The site on this bacterial DUF1918 domain-containing protein posed a mixed chemical problem. The target's Arg5, Arg34 and Arg40 needed polar partners, while its Tyr9, Pro36 and Trp57 offered rings to be covered. An antibody Fv had to suit both kinds of surface at once. All structures and binding effects described here were computed, and none was measured.

Target sequence: MSMQRIRDYYGVPAKRGMRVTVDGKPGVITGTTRGPMHLRVRFDHAPKHTIPAHPTWEVEYNNPETETTP

Starting Fv, numbered sequentially along each chain: VH: EVQLVESGGGLVQPGGSLRLSCAASGFTISSYHMHWVRQAPGKGLEWVAEFSRNGGATYYADSVKGRFTISADTSKNTAYLQMNSLRAEDTAVYYCARLGDKPPGPLGSGGFDYWGQGTLVTVSS VL: DIQMTQSPSSLSASVGDRVTITCRASQSDFYLVAWYQQKPGKAPKLLIYSNDILQSGVPSRFSGSRSGTDFTLTISSLQPEDFATYYCQQEDDGLWTFGQGTKVEIK

This is the structural model for those sequences.
């Protein structure tokens, strides 16, 4: 429900478990906040915490469609 | 310059219907989340409805859900509030407002940065 | 279930006074507040968004802060044009709520 509201409201492909980059910092979407419709992100550099993130403020949603491995 | 102008208010009997318009200029309404907020005489502000810029998702206060419908016509740069099954407690000045589009950072969001002058709806027999 | 409680409901103060208005959120996940000023017969005007960011054109005597679930609007030196009603606002999962309002009267 809340993640679908974020996708609809912001026009973003967010889902739980998806990798993102927020202002150049990589992490994974772990959930949403209840008050503001924001994501919760666990950043790779600070894995003990989840931090709210605005869904369109400097966010790159890592689309697996174009991912390649050497 | 950004402007919002509401119209369509008036006197209507209980159970009646009315459609409010919010004509926008100085910006494109499809780029912003648009809102209706009402204020009963002598009372505080009550948020009513939102039309999301992305795909037209809509949100309503419980007090109006099922009776009011928010919509937009991007070709006319105008938002609408269709009000059905009106009740005396719907009597209010109705404002349209836009949600500002620039978050100041990862934890921020905008506020309602531009408002119209309001249009009065009176529901009375 | 009131999700935001604004206080006081009214206050009287003199020109030059420091004025403080508080909104309390029901839980910590409501972490963003906006503040509005409304003069009689006029639409509300945005003063502060994201707790403490001053809207363009708003005098610097207005400021906002957060401590836990308490959000505060401060007018550092009240001016005659600050006679108005003030509202806080928060979002709850795509729904929006205004506080009950605080009427500020100049003595």
């Amino acid at each position: 429900m809340s993640m679908q509201r974020i996708r609809d409201y912001y026009g973003v492909p967010a889902k739980r478990g998806m990798r993102v980059t927020v202002d150049g910092k990589p992490g994974v979407i772990t959930g949403t906040t209840r008050g503001p419709m924001h994501l919760r992100v666990r950043f790779d550099h600070a894995p003990k915490h989840t931090i709210p993130a605005h869904p369109t403020w400097e966010v790159e949603y890592n689309n697996p469609e174009t991912e390649t491995t050497p | 310059e950004v402007q919002l102008v509401e119209s369509g208010g008036g006197l209507v009997q209980p159970g009646g219907s009315l459609r409010l318009s919010c004509a926008a200029s100085g910006f494109t309404i499809s780029s912003y989340h648009m809102h209706w907020v009402r204020q009963a005489p002598g009372k505080g502000l009550e948020w009513v409805a939102e039309f999301s810029r992305n795909g037209g998702a809509t949100y309503y206060a419980d007090s109006v859900k099922g009776r009011f419908t928010i919509s937009a016509d991007t070709s006319k740069n105008t938002a609408y509030l269709q009000m059905n099954s009106l009740r005396a407690e719907d009597t209010a000045v109705y404002y349209c407002a836009r949600l500002g589009d620039k978050p100041p950072g990862p934890l921020g969001s905008g506020g309602f940065d531009y408002w119209g002058q309001g249009t009065l709806v009176t529901v009375s027999s | 279930d009131i999700q935001m409680t604004q206080s006081p409901s009214s206050l009287s103060a003199s020109v030059g006074d420091r004025v403080t208005i508080t909104c309390r959120a029901s839980q910590s996940d409501f972490y963003l507040v906006a503040w509005y000023q409304q003069k009689p017969g006029k639409a509300p005007k945005l003063l502060i968004y994201s707790n403490d960011i001053l809207q363009s054109g708003v005098p610097s005597r207005f400021s906002g802060s957060r401590s836990g679930t308490d959000f505060t609007l401060t007018i550092s030196s009240l001016q005659p044009e600050d006679f108005a009603t003030y509202y806080c606002q928060q979002e709850d999962d795509g729904l929006w709520t205004f506080g009950q309002g605080t009427k500020v009267e100049i003595k």

The starting Fv was the first lead, and each candidate was built on the current lead.

## Candidate 1

With heavy Asn54Val, light Asp92Leu and light Asp93Val in place, predicted binding was weaker than for the current lead. Heavy Asn54 had hydrogen-bonded to the target backbone at Tyr9 and Tyr10, while light Asp92 and Asp93 had formed salt bridges with target Arg34 and Arg5, respectively. Hydrocarbon side chains cannot make these bonds, and no reliable pose emerged.

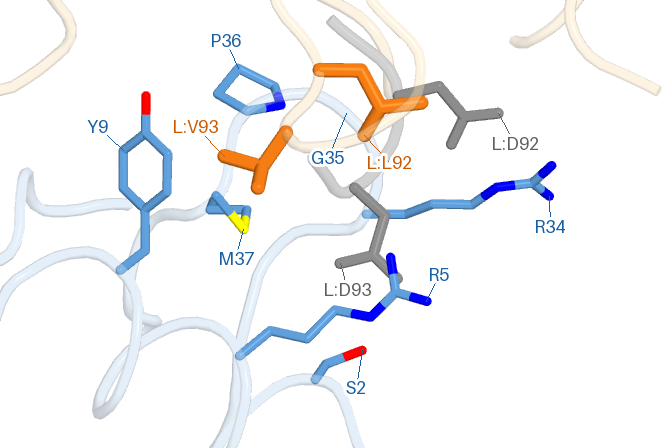
Light Asp93Val and Asp92Leu, laid onto the earlier pose near target Arg5 and Arg34, with old side chains gray, new ones orange and target residues blue. Only one of the repeated predictions is pictured each time, with dashes for its possible hydrogen bonds; only those that persist from model to model count as bonds in the text.

## Candidate 2

For the variant with heavy Leu99Asn, light Asp29Thr and light Gly94Arg, expected binding was much weaker. Light Asp29 had lain against target Arg34 and paired with Arg40, whereas heavy Leu99 and light Gly94 had only grazed the target. Removing an acid and adding a base near these arginines may have hurt, though the pose was too uncertain to tell.

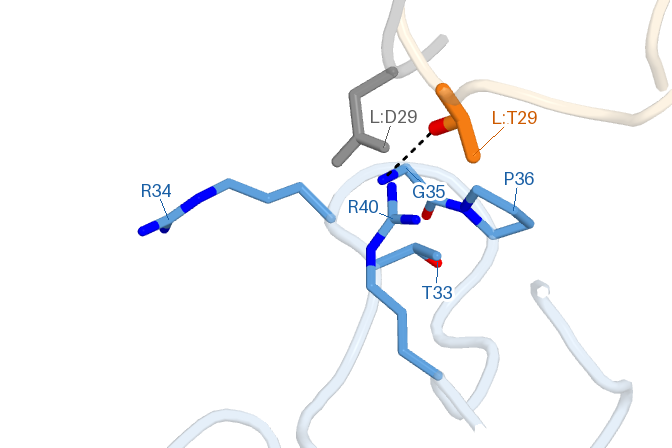
Light Asp29Thr near target Arg34 and Arg40.

## Candidate 3

Following heavy Asn54Tyr and light Glu91Asp, the modelled complex was far less stable and had no dependable pose. A bulky ring replaced the amide that had bonded to the target backbone, and the shorter acid may have fallen short of target Gly35 and Pro36, where light Glu91 had rested.

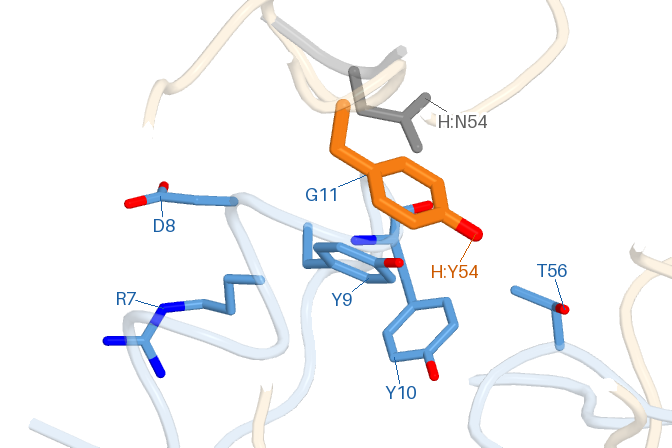
Heavy Asn54Tyr, laid onto the earlier pose near target Tyr9, Tyr10 and Gly11.

## Candidate 4

Heavy Leu99Tyr with light Leu32Thr appeared highly detrimental to predicted binding. Light Leu32 had covered target Pro36, a job for which threonine offers less nonpolar surface. Heavy Leu99 had just brushed target Tyr9, and a ring there might have caused crowding. The Fv could not be placed reliably enough to check either idea.

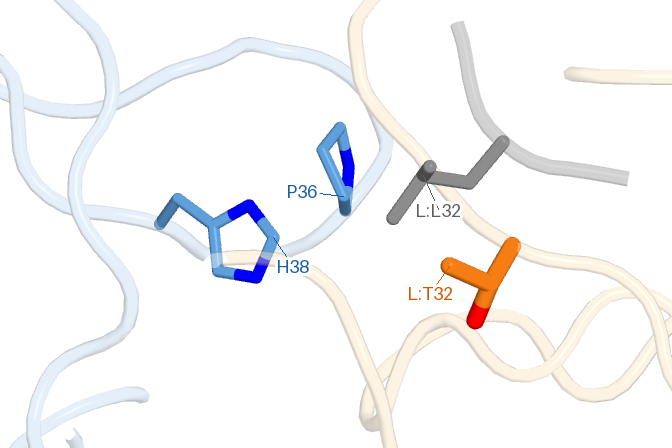
Light Leu32Thr near target Pro36 and His38.

## Candidate 5

Heavy His33Met, Tyr59Met and Pro106Leu sent predicted binding sharply downward, leaving the pose unresolved. Heavy His33 and Tyr59 had both pressed against target Tyr9, so flexible chains in place of both rings may have loosened its enclosure. Heavy Pro106 had touched target Trp57 and made a backbone hydrogen bond with His54.

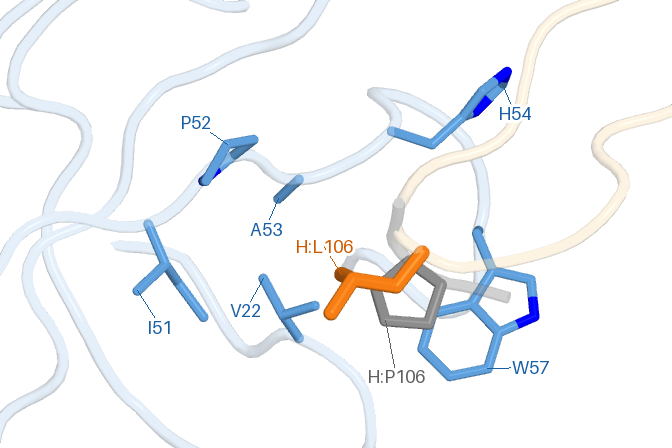
Heavy Pro106Leu near target His54 and Trp57.

## Candidate 6

Heavy Gly105Ser with Pro106Met looked like an improvement in the model. Heavy Met106 kept the backbone bond to target His54 and the contact with Trp57, and also reached Val22, Phe43, Ile51 and Ala53. Its long, unbranched side chain suited this hydrophobic patch and probably supplied the gain, since heavy Ser105 hardly met the target, although neither was tested alone. Elsewhere, heavy Asn54 lost its bond to the backbone of target Tyr10. Both replacements were carried forward.

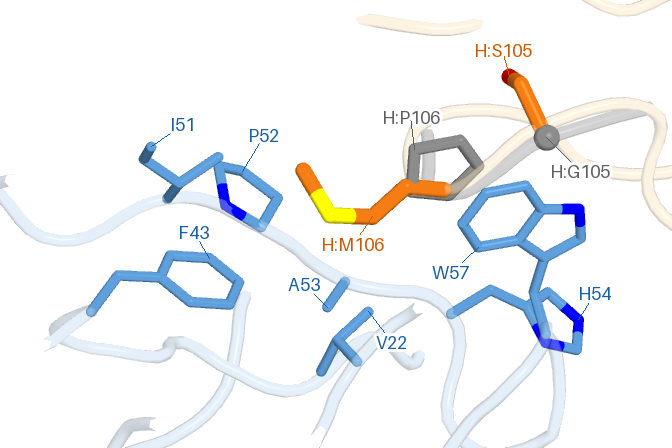
Heavy Pro106Met and Gly105Ser near target Val22, Phe43, Ile51 and Trp57.

## Candidate 7

With light Asp29Thr and Asp92Gly in place, predicted binding was much weaker than for the current lead, and no convincing pose was found. The pair removed the salt bridges to target Arg40 and Arg34 together, suggesting that this basic loop needed some acidic partner.

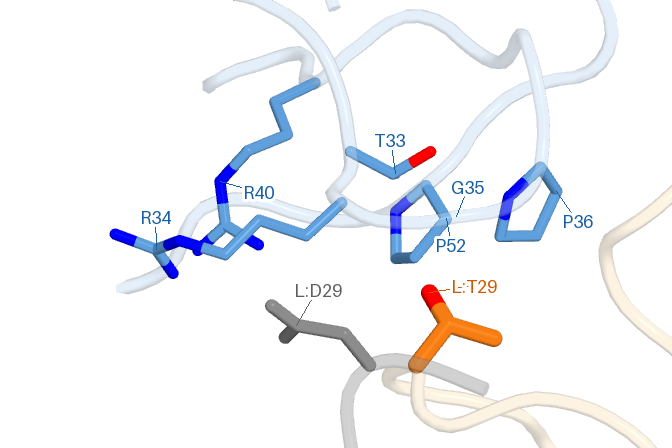
Light Asp29Thr near target Arg34 and Arg40.

## Candidate 8

For heavy Met106Trp with light Asp29Arg, expected binding fell far below the current lead's. A rigid indole may not have fitted the patch that methionine filled, and arginine put a positive charge where an acid had paired with target Arg40. With the pose uncertain, either explanation remained possible.

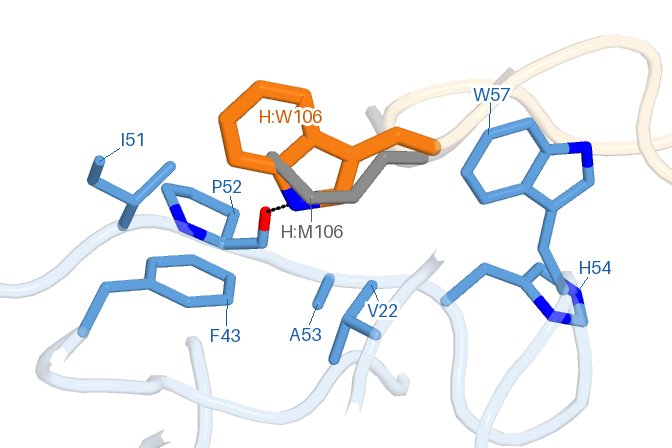
Heavy Met106Trp near target Val22, Phe43 and Trp57.

## Candidate 9

Following heavy Gly56Ile, light Ile53Tyr and light Asp92Leu, the modelled complex was more stable. Heavy Ile56 leaned on target Asp8, where glycine had made no lasting contact. Heavy Ala57 gained contact with target Tyr9, heavy Tyr59 with Met37, and heavy Ser109 hydrogen-bonded to His38. Light position 53 remained out of steady contact.

Light Leu92 gave up the salt bridge to target Arg34, but light Asp29 now paired with that arginine. The acid at light 92 was therefore dispensable here, which hinted that the other replacements had burdened candidate 1. All three were carried forward.

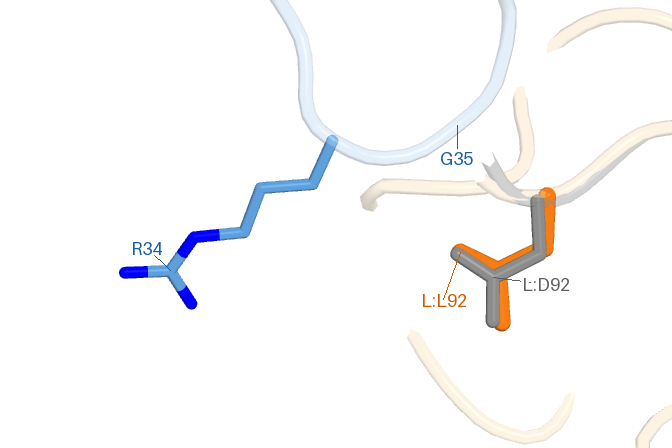
Light Asp92Leu near target Arg34 and Gly35.

## Candidate 10

Heavy Tyr59Glu, light Asp29Glu and light Glu91Leu together appeared very damaging to predicted binding, and gave no trustworthy pose. Heavy 59 lost the ring that had met target Tyr9 and Met37, and light 91 lost its charge beside target Pro36. Light 29 stayed acidic, but its extra length may have disturbed the pairing with target Arg34.

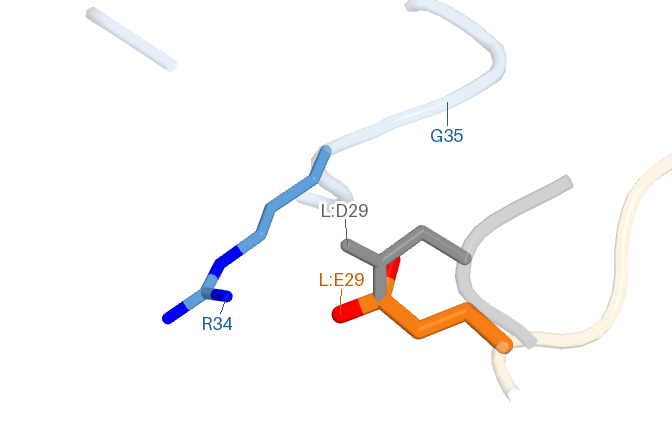
Light Asp29Glu, laid onto the earlier pose near target Arg34 and Gly35.

## Candidate 11

Heavy Tyr59His and light Tyr31Thr moved predicted binding upward. Heavy His59 gave up target Met37 but kept a ring against Tyr9 and added a hydrogen bond to Arg5, which an uncharged imidazole can accept. Light Thr31 abandoned the tyrosine's contacts with target Thr33, Pro36, His38 and Pro52. Neighbouring light Phe30 took over Thr33 and Pro36, perhaps using the vacated space.

The backbone of heavy Leu107 now bonded to target His38, while heavy Ser109 no longer did. Heavy Asn54 lost its bond to the backbone of target Tyr9, and light Asp29 its salt bridge to target Arg34. Neither replacement could be credited alone for the net gain, and both were carried forward.

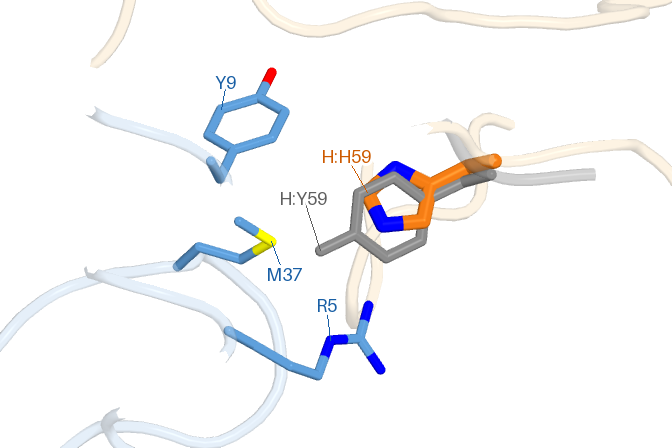
Heavy Tyr59His near target Arg5, Tyr9 and Met37.

## Candidate 12

Heavy Glu50Asp, heavy Asn54Asp and light Glu91Asp looked like a large step backward in the model, with no settled pose. Shortening heavy Glu50 may have broken its hydrogen bond to target Tyr9. Heavy Asn54 had by then been bonding to the backbone of target Asp8, and aspartate lacks its donor group. Light Glu91 had made only glancing contact.

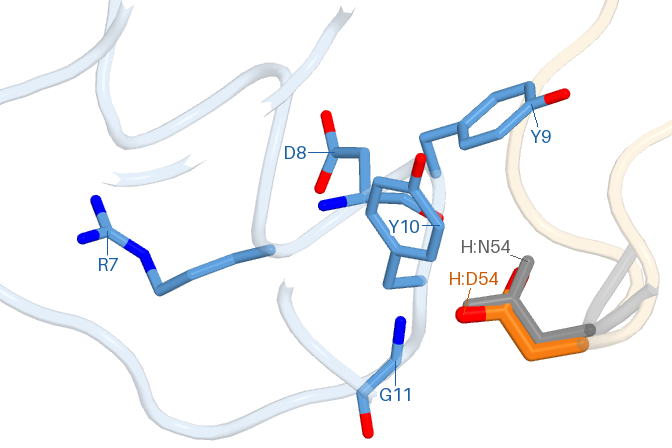
Heavy Asn54Asp, laid onto the earlier pose near target Asp8 and Tyr9.

## Candidate 13

With heavy His33Lys and Met106Gly in place, predicted binding was far weaker, and the pose became doubtful. Lysine put a flexible charge where a ring had met target Tyr9. Glycine left no side chain for the patch around target Phe43, so two separate anchors were probably weakened together.

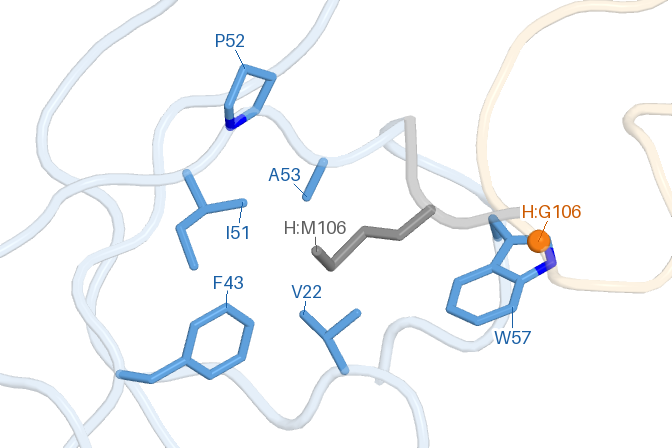
Heavy Met106Gly, laid onto the earlier pose near target Val22, Phe43 and Trp57.

## Candidate 14

For heavy Leu99His with Gly108Asp, expected binding was much weaker than the current lead's. Heavy Gly108 had bonded to target His38 through its backbone, perhaps in a conformation that aspartate resists. Heavy Leu99 had scarcely reached target Tyr9, but might have supported its own loop. No credible pose was available to test this.

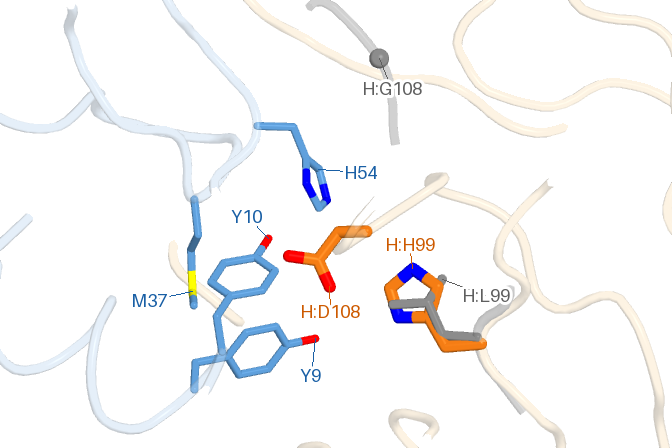
Heavy Gly108Asp and Leu99His, laid onto the earlier pose near target Tyr9, Met37 and His54.

## Candidate 15

Following heavy Ser105Pro and light Leu92Phe, the modelled complex was far less stable. Light Phe92 made firmer contact with target Gly35, and light Glu91 with target Met37. However, heavy Met106 lost target Ile51, and heavy Leu107 lost its backbone bond to target His38. Heavy Pro105, as marginal to target Trp57 as serine had been, may have distorted the loop, though these contacts did not fully explain so large a drop.

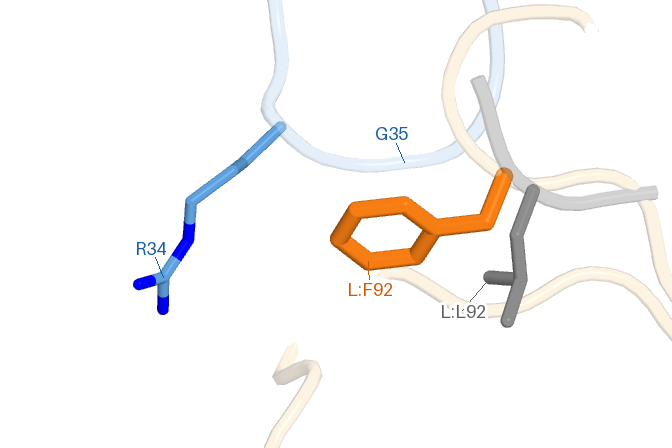
Light Leu92Phe near target Arg34 and Gly35.

## The final design

Candidate 11 was the best overall, with a confidently modelled interface and predicted binding far better than the starting Fv's. It carried heavy Gly56Ile, Tyr59His, Gly105Ser and Pro106Met, with light Tyr31Thr, Ile53Tyr and Asp92Leu.

Final sequence: VH: EVQLVESGGGLVQPGGSLRLSCAASGFTISSYHMHWVRQAPGKGLEWVAEFSRNGIATHYADSVKGRFTISADTSKNTAYLQMNSLRAEDTAVYYCARLGDKPPSMLGSGGFDYWGQGTLVTVSS VL: DIQMTQSPSSLSASVGDRVTITCRASQSDFTLVAWYQQKPGKAPKLLIYSNDYLQSGVPSRFSGSRSGTDFTLTISSLQPEDFATYYCQQELDGLWTFGQGTKVEIK

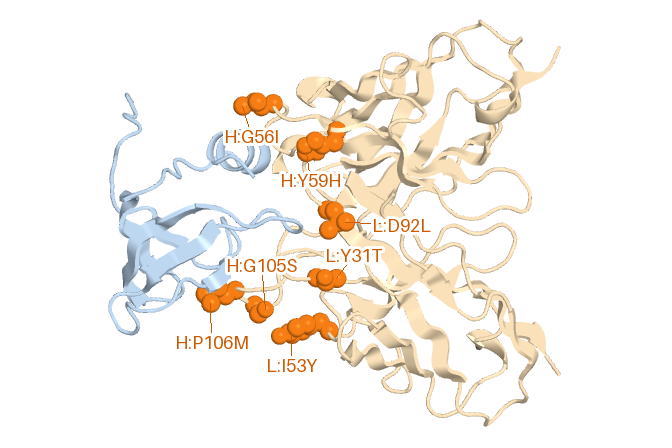
The final complex, with the target pale blue, the binder pale orange and side chains that differ from the start as orange spheres.

## What the target wanted

On the target's helix, the predictions favored enclosing Tyr9 with rings at heavy 33 and 59 and a hydrogen-bonding glutamate at heavy 50. Histidine at heavy 59 also engaged target Arg5, while heavy Asn54 and Ile56 supplied a backbone hydrogen bond and packing at target Asp8.

At the target's hydrophobic patch of Val22, Phe43, Ile51, Ala53 and Trp57, they favored a long, flexible, nonpolar side chain, methionine, at heavy 106. The backbone of heavy 106 to 108 held target His54 and His38.

Along the target's basic loop, they favored aspartate at light 29 for Arg40, nonpolar light Phe30 and Leu32 over Pro36, and light Asp93 bonding to Gly35 and Arg5. Light 92 did not need a charge, nor light 31 a ring.

The predictions argued against replacing light Asp29, light Glu91, or heavy His33, Asn54 and Leu99, and against leucine, tryptophan or glycine at heavy 106 or proline at heavy 105. Every candidate combined replacements, so these cautions rested on combinations rather than isolated effects.